Shaping a minibinder against a DUF3013 family protein

The starting design is a 70-residue minibinder that rests two helices and part of its sheet against the target, a DUF3013 family protein from Jeotgalibaca porci. All structures and outcomes here are predicted by computation, and none has been measured.

Target sequence: MRNNMIERITDTMNALHFPCEWRIQWFEREQKIEIILMLEVQAPENTKLTDKYQSVNSSDHFVFEDVVLLFHPNLGVLKDDNYLATIAFDDEKGVSGGLIDAICKTMRLVIGEAVVELEEFLMSDAYDHFEIKWNNQNYLSTLQTLKDTSRFDTSIYSYPSELPEGVVKNNEVE

Starting design: SEEDELLDRALEVLSEAFDVEAWYEPVEDGVLVYVRRRDGEEPRPMELLARQVRFFLRSFERWERERRRR

Structure prediction before any mutation:
Amino acid sequence: MRNNMIERITDTMNALHFPCEWRIQWFEREQKIEIILMLEVQAPENTKLTDKYQSVNSSDHFVFEDVVLLFHPNLGVLKDDNYLATIAFDDEKGVSGGLIDAICKTMRLVIGEAVVELEEFLMSDAYDHFEIKWNNQNYLSTLQTLKDTSRFDTSIYSYPSELPEGVVKNNEVE
Amino acid sequence: SEEDELLDRALEVLSEAFDVEAWYEPVEDGVLVYVRRRDGEEPRPMELLARQVRFFLRSFERWERERRRR
């Protein structure tokens, strides 16, 4: 039996060894999936706050989150500044594995660069500015490369409409 | 507003953690957070869209809550 799109995305995310925590959330009736990326920045050692925040350890980290939305086209065109990217299913019954691969590979590139750039932006003057931005040219190039090299998975992975809404979190294994 | 107060507090904590000056300007679709290192001449923008501000503040609230329980 073929995996649903949640399982397929999970497998791909795990295989790409993301440098951050992530989770996938879906709502049974809404035919949309949110892929949440958690960009973590480690605070320097011995950072302590005043008494109103309690004197706590300096090993805590700060988290910046961002979200990629996958959605069924029957929701209309969804251009929403609340998402890093919004990408429609490429089939009436779901999403091709090749689309999932391109999305996940693009996210991996974006977040991998962002983790390094944010830390260096805060701790040095290596970068003039910082922003997290979806690289649509990389995404489209990845899609084309998969097709040109006959690696585009044409299997369609279905939305888990028969499952309750839920959340899957990343495994701790690389 | 409550969000503005939380953002001010979050930037104060971030400034202390990384030894920088940080402040923000609201813009139509988010904020520009200006960061200036102690030895830097010019503030450098960190662009946060509204979604990123909301998620950042949620993460900061979680961090504060966990710290208080320790």
């Amino acid at each position: 039996m073929r995996n649903n799109m949640i399982e397929r995305i999970t497998d791909t995310m795990n295989a790409l060894h993301f440098p951050c925590e992530w989770r996938i959330q879906w709502f049974e009736r809404e035919q949309k999936i949110e892929i949440i990326l958690m960009l973590e920045v480690q605070a320097p050692e011995n950072t302590k706050l005043t008494d109103k925040y309690q004197s706590v350890n300096s090993s805590d980290h700060f988290v910046f989150e961002d979200v990629v939305l996958l959605f069924h086209p029957n929701l209309g065109v969804l251009k929403d500044d609340n998402y890093l990217a919004t990408i429609a299913f490429d089939d009436e019954k779901g999403v091709s594995g090749g689309l999932i691969d391109a999305i996940c590979k693009t996210m991996r590139l974006v977040i991998g660069e962002a983790v390094v750039e944010l830390e260096e932006f805060l701790m040095s003057d290596a970068y003039d500015h910082f922003e997290i931005k979806w690289n649509n040219q990389n995404y489209l190039s990845t899609l084309q490369t998969l097709k040109d090299t006959s690696r585009f998975d044409t299997s369609i992975y279905s939305y888990p409409s028969e499952l309750p809404e839920g959340v899957v979190k990343n495994n701790e294994v690389e | 507003s409550e969000e503005d107060e939380l953002l001010d507090r979050a930037l104060e904590v971030l400034s202390e953690a990384f030894d920088v000056e940080a402040w923000y300007e609201p813009v139509e679709d988010g904020v520009l957070v200006y960061v200036r290192r102690r030895d830097g001449e010019e503030p450098r923008p960190m662009e946060l869209l509204a979604r990123q501000v909301r998620f950042f503040l949620r993460s900061f609230e979680r961090w504060e809550r966990e710290r208080r329980r320790r």

On the binder's first helix, Phe18 sits among target Val41, Ala43, Pro44, Phe62, Leu122 and Met123. The binder's third strand pairs with the backbone of target Phe130, while its second helix lies along target residues Val63 to Val67. Each variant below is compared with the parent, meaning the best design so far.

Problem. What does G40K do, giving a binder loop glycine a long, positive side chain?

Solution. Computed binding goes up. Gly40 has no lasting contact with the target, whereas Lys40 lies against target Asp125 and forms a salt bridge with it. That charge pairing is the likely benefit, although contacts also change elsewhere. The substitution is carried forward.

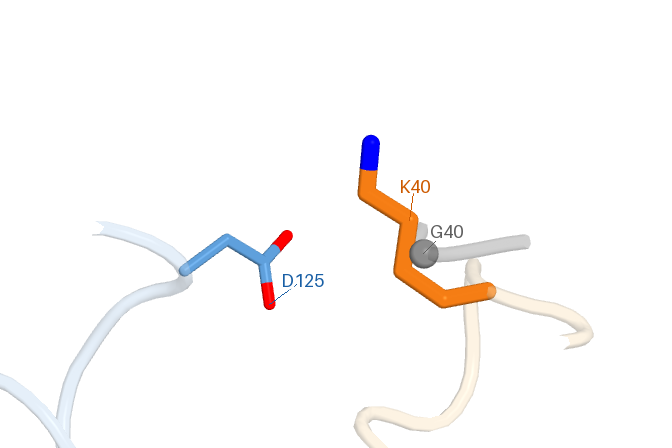
G40K beside target Asp125, with the old side chain in gray, the new one in orange and the target's residues in blue. The close-ups each come from a single predicted structure, whose polar contacts are dashed; only those that persist from model to model count as bonds in the text.

Problem. How does S59H, on the binder's second helix, fare?

Solution. It is favored by the calculation and joins the parent. Serine touches only target Val63. Histidine keeps that contact and also reaches target Glu65, resting against it and forming a hydrogen bond. The larger polar ring seems to span a gap that serine cannot.

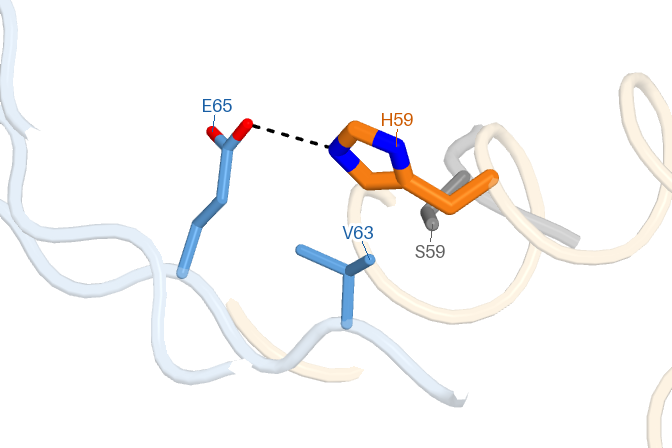
S59H with target Val63 and Glu65.

Problem. Threonine is common in strands. What follows from R44T in the binder's third strand?

Solution. The variant is strongly disfavored, and the parent stands. Binder Arg44 hydrogen-bonds to the backbone of target Phe121, Ser124 and Tyr127 and pairs with target Asp125. With threonine, the binder cannot be placed reliably. A short, neutral side chain presumably cannot replace arginine's reach and hydrogen-bond donors.

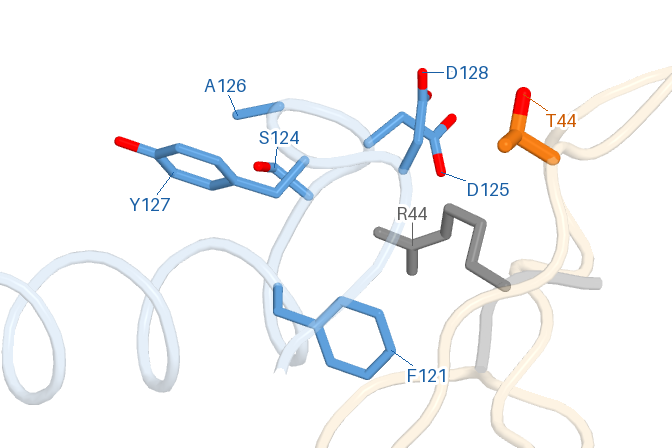
R44T laid onto the parent's pose, with target Phe121 and Ser124 through Asp128.

Problem. A17E + H59Q changes both binder helices. What is the result?

Solution. The modelled interface deteriorates sharply, and neither substitution is kept. Binder Glu17 retains alanine's contact with target Phe62 and adds target Ala43 and Leu49, bringing a charge among nonpolar groups. Binder Gln59 loses the hydrogen bond to target Glu65, and the binder shifts. Either substitution could be responsible.

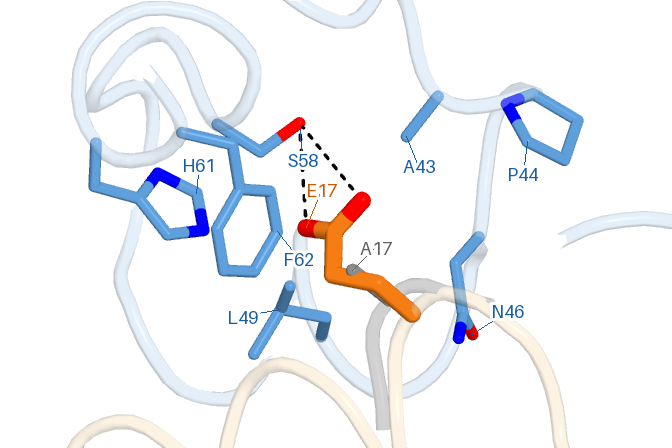
A17E with nearby target residues, including Ala43, Leu49 and Phe62.

Problem. What happens when F18Q exchanges a ring for an amide on the binder's first helix?

Solution. Computed binding drops steeply, so Phe18 stays. Of the hydrophobic target residues surrounding the ring, glutamine contacts only Leu122. The binder moves, and its Ala17 leaves target Phe62. This suggests that the pocket needs a large nonpolar occupant to hold the helix in place.

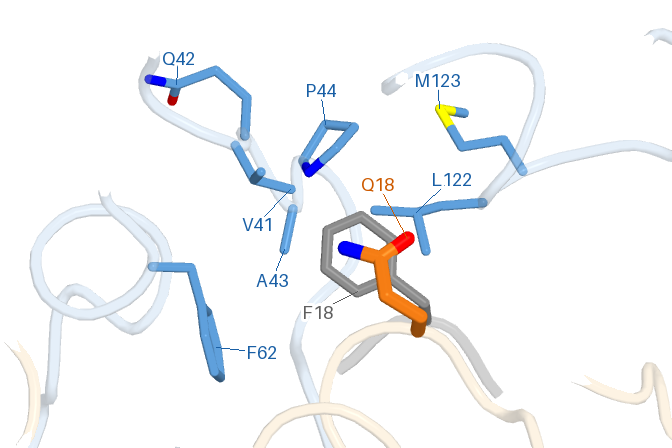
F18Q among target Val41 through Pro44, Phe62, Leu122 and Met123.

Problem. P45L gives the binder's third strand a backbone NH that proline lacks. How does the complex respond?

Solution. The substitution is predicted to destabilize it and is dropped. Like proline, leucine touches target His129 and pairs with the backbone of target Phe130, and it adds a backbone hydrogen bond to target Asp128. These contacts do not explain the decline.

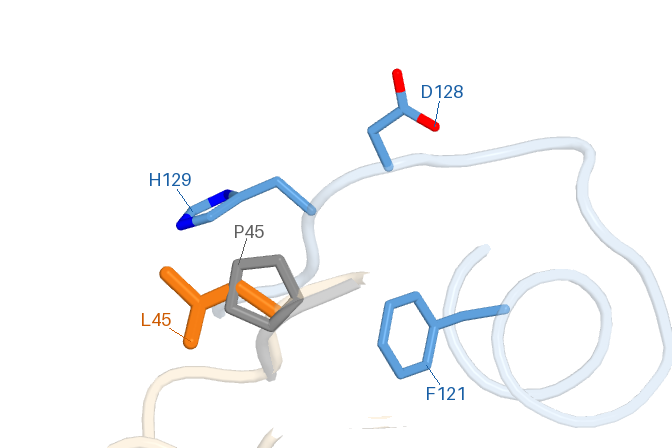
P45L with target Phe121, Asp128 and His129.

Problem. What comes of reversing a charge on the binder's first helix with E16K?

Solution. The calculation disfavors it, and Glu16 remains. Glutamate only grazes target Leu49, and lysine is just as loosely placed near target Thr47, Leu49 and Thr50. Elsewhere, binder Arg37 loses its hydrogen bond to the backbone of target Leu122. Repulsion from nearby target lysines is conceivable, but the contacts establish no cause.

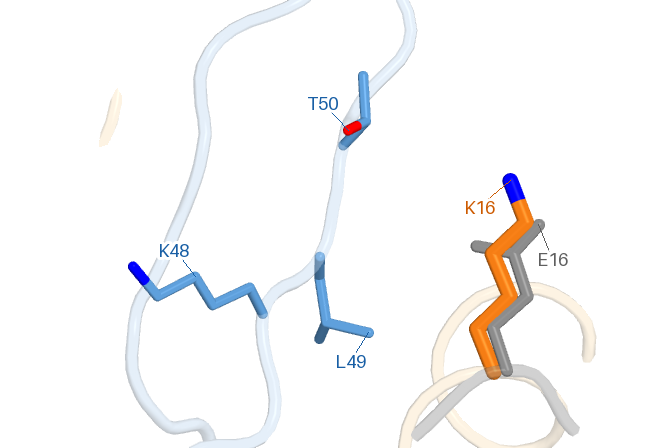
E16K near target Lys48, Leu49 and Thr50.

Problem. F56Y adds a hydroxyl to a ring on the binder's second helix. What is its effect?

Solution. Computed binding falls far below that of the parent, which is retained. Binder Phe56 nestles against target Phe62 and Phe64, while the tyrosine variant yields no dependable arrangement of the complex. The hydroxyl may find neither room nor a polar partner in this aromatic patch.

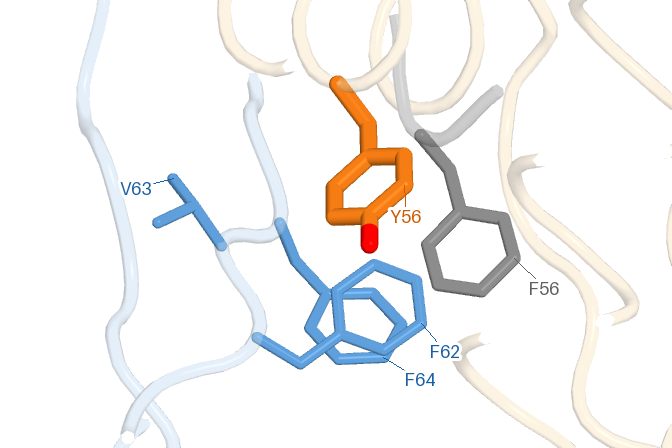
F56Y with target Phe62, Val63 and Phe64.

Problem. What about F56M, which puts a flexible, nonpolar side chain at the same position?

Solution. It too is strongly disfavored and set aside. Methionine keeps the contact with target Phe64 but gives up target Phe62, and binder Arg37 and Arg44 lose polar contacts farther away. Together, the two variants suggest that this site depends on phenylalanine's shape as well as its hydrophobicity.

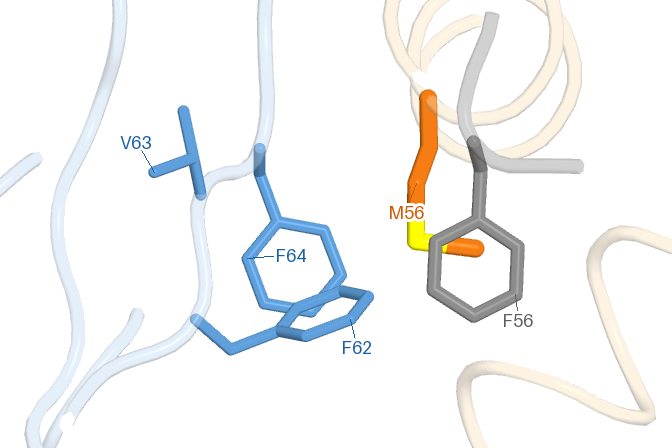
F56M with target Phe62, Val63 and Phe64.

Problem. Asparagine and histidine can both donate hydrogen bonds. How does H59N compare with the parent?

Solution. The modelled interface deteriorates greatly, so His59 stays. Asparagine still meets target Val63 but neither touches nor bonds to target Glu65, probably because it is too short. Binder Arg37 also loses contact with target Asp125.

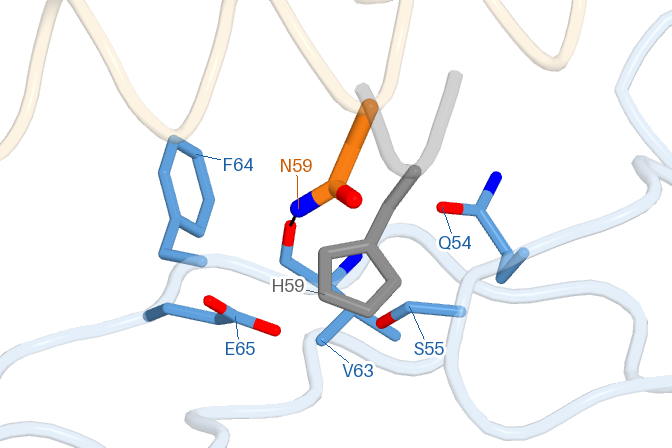
H59N with nearby target residues, including Val63, Phe64 and Glu65.

Problem. What does F18H + R51S do, with one substitution on each binder helix?

Solution. The pair is predicted to destabilize the complex severely and is discarded. In the parent, binder Phe18 fills the hydrophobic pocket, and binder Arg51 lies against target Val67, Asn82 and Tyr83, bonding to the backbone of that asparagine. The variant has no trustworthy placement. A polar residue at position 18 is a plausible cause, given F18Q, but the two effects cannot be separated.

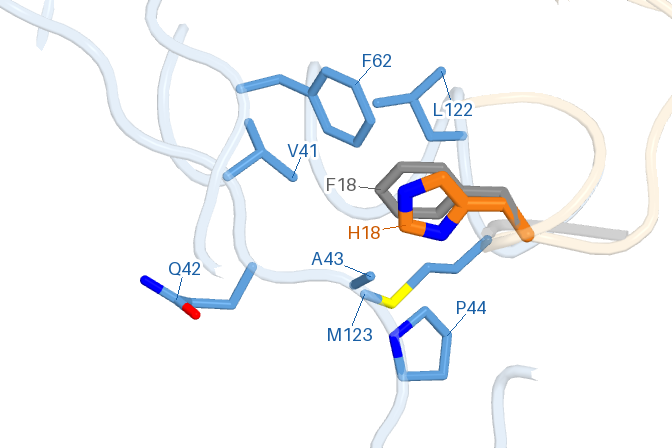
F18H laid onto the parent's pose, with target Val41 through Pro44, Phe62, Leu122 and Met123.

Problem. V13A + F55A trims a side chain on each binder helix. Where does that lead?

Solution. The modelled interface improves, and both substitutions enter the parent. Binder Ala13 still touches target Phe62, and binder Ala55 still touches target Glu65. Binder Arg58 gains a salt bridge to that glutamate, while binder Arg44 loses its own to target Asp125. Removing the ring may give Arg58 room, but neither alanine can be credited alone.

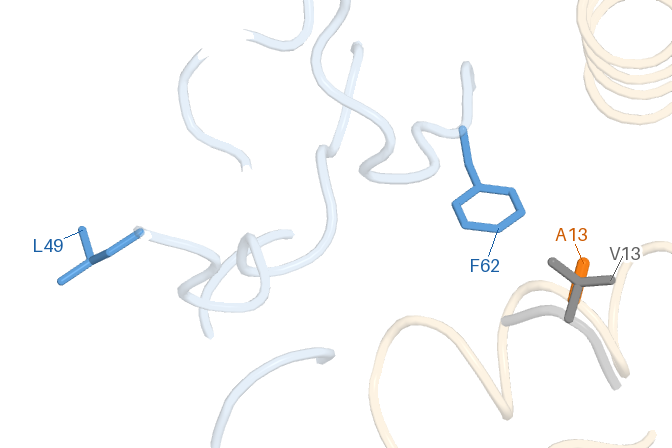
V13A with target Leu49 and Phe62.

Problem. L14F + R44H puts rings on the binder's first helix and third strand. How does it fare?

Solution. Computed binding goes down sharply, leaving the parent as it is. Binder Leu14 ordinarily touches target Phe62, and binder Arg44 grips the target backbone around Ser124. The variant's position is too uncertain to read contacts from. Losing arginine would fit with R44T, though crowding by the new phenylalanine is also possible.

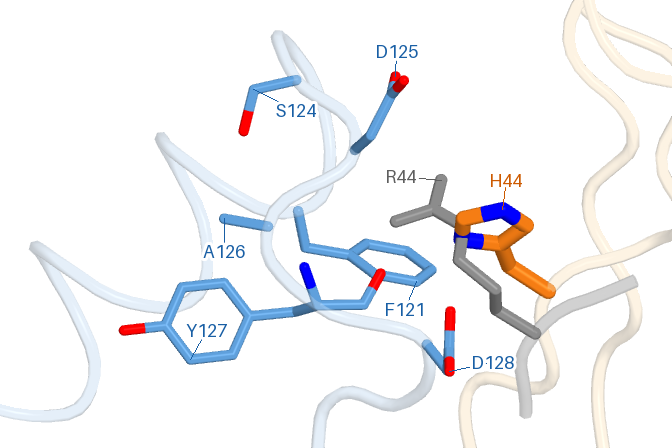
R44H with target Phe121 and Ser124 through Asp128.

Problem. What happens when L49R replaces a hydrophobic side chain with a charged one on the binder's third strand?

Solution. The substitution is predicted to stabilize the complex and is kept. Leucine simply leans on target Asn82. Arginine preserves that contact, forms a salt bridge with target Asp66 and hydrogen-bonds to the backbone of target Asn82 and Ile132. Binder Glu47 also gains a hydrogen bond to target His129. A site lined with an acid and backbone carbonyls appears to suit a long, positive donor.

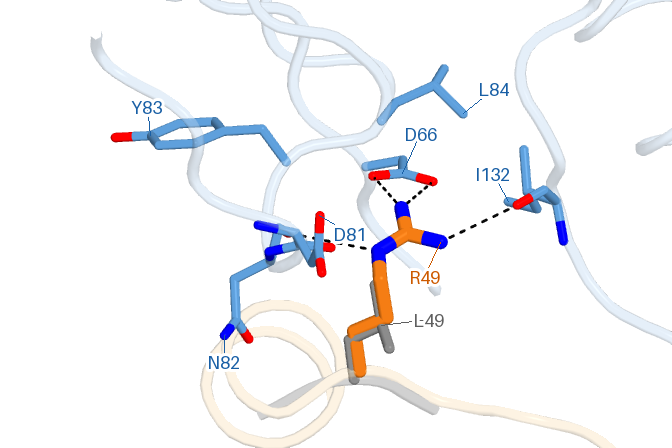
L49R with target Asp66, Asp81 through Leu84, and Ile132.

Problem. R58M removes a charge from the binder's second helix. What is the outcome?

Solution. Computed binding is essentially unchanged, and Arg58 stays. Arginine pairs with target Glu65 but also sits near the positive target Arg23. Methionine only brushes the glutamate, so the lost attraction and the relieved repulsion may roughly cancel.

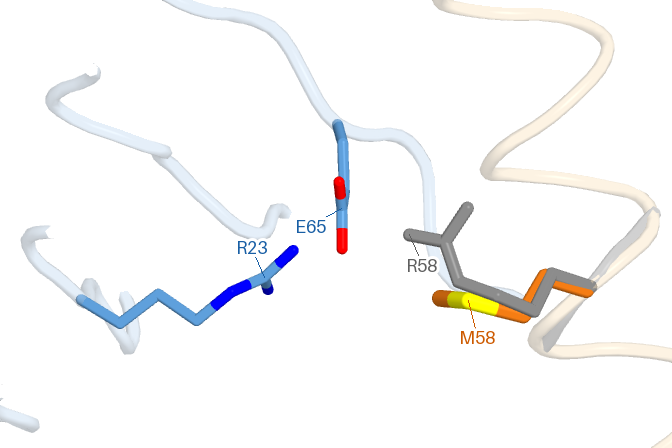
R58M with target Arg23 and Glu65.

Problem. How does P45Y, an aromatic replacement for the proline in the binder's third strand, behave?

Solution. The calculation has no clear preference, so proline remains. Tyrosine keeps the contacts with target His129 and Phe130 and adds a backbone hydrogen bond to target Asp128, as leucine did in an earlier parent. That bond brings no net predicted gain in either variant, and the local contacts leave their different outcomes unexplained.

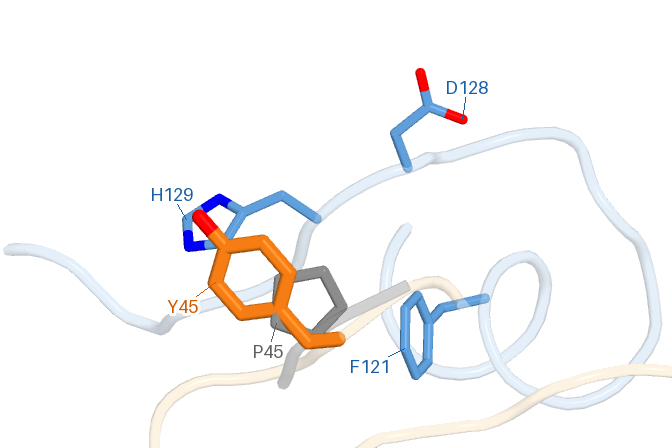
P45Y with target Phe121, Asp128 and His129.

Problem. What does W63R do, toward the end of the binder's second helix?

Solution. The modelled interface holds about level, and the substitution is not adopted. Tryptophan rests against target Asp60. Arginine forms a salt bridge with that residue, bonds to the backbone of target His61 and touches target Phe62. The cost of drawing these polar groups out of water may offset the new interactions.

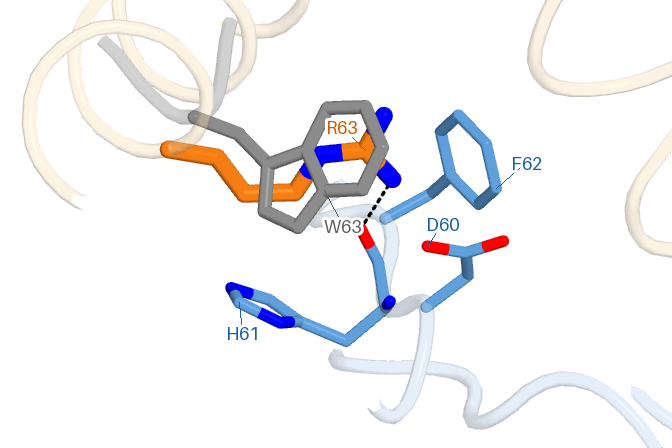
W63R with target Asp60, His61 and Phe62.

Problem. A50L enlarges a side chain at the start of the binder's second helix. What follows?

Solution. Computed binding stays about the same, and Ala50 is retained. Both residues hydrogen-bond to target Asn82 through their backbone, which probably explains why the side chain matters little. Binder Arg51 gains a salt bridge to target Asp80 without evident benefit.

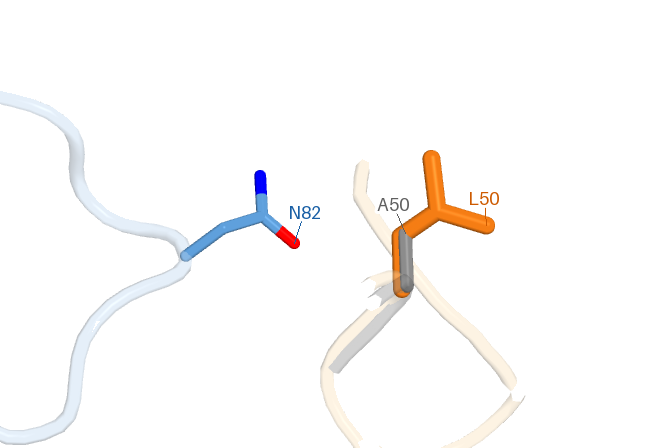
A50L beside target Asn82.

The best design overall carries V13A + G40K + L49R + F55A + S59H. The calculation favors it strongly over the starting design, and its interface is predicted with confidence.

Final design: SEEDELLDRALEALSEAFDVEAWYEPVEDGVLVYVRRRDKEEPRPMELRARQVRAFLRHFERWERERRRR

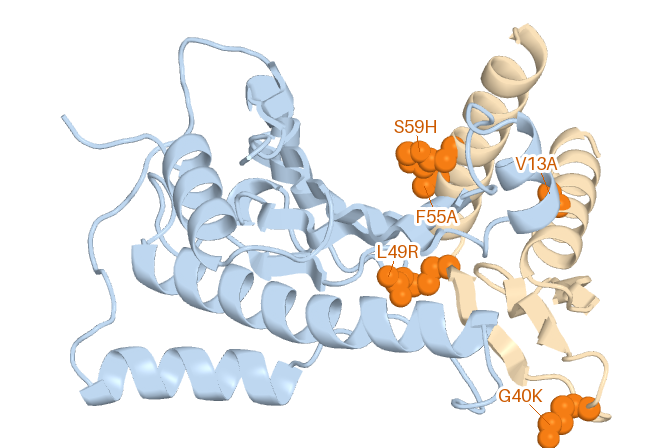
The whole final complex, with the target in pale blue, the binder in pale orange and the side chains that differ from the start as orange spheres.

Against this target, the predictions favor a binder built around two phenylalanines. Binder Phe18 fills the pocket that includes target Val41, Phe62 and Leu122, and binder Phe56 meets target Phe62 and Phe64. Alongside them, the binder's third strand pairs with the backbone of target Phe130.

Around these anchors, the predictions favor side chains long enough to reach the target's acids and backbone carbonyls. That means arginine at binder position 44 for the target backbone around Ser124, arginine at 49 for target Asp66, lysine at 40 for target Asp125, and histidine at 59 for target Glu65. Alanines, tested together, suffice at binder positions 13 and 55, while positions 50, 58 and 63 each tolerate the one replacement tried.

The calculations argue against making binder position 18 polar, replacing the ring at 56 even with a close relative, shortening 44, putting an amide at 59, reversing the charge at 16 or placing leucine at 45. They also caution against judging a substitution by its new contacts alone, since an added hydrogen bond or salt bridge does not always raise computed binding.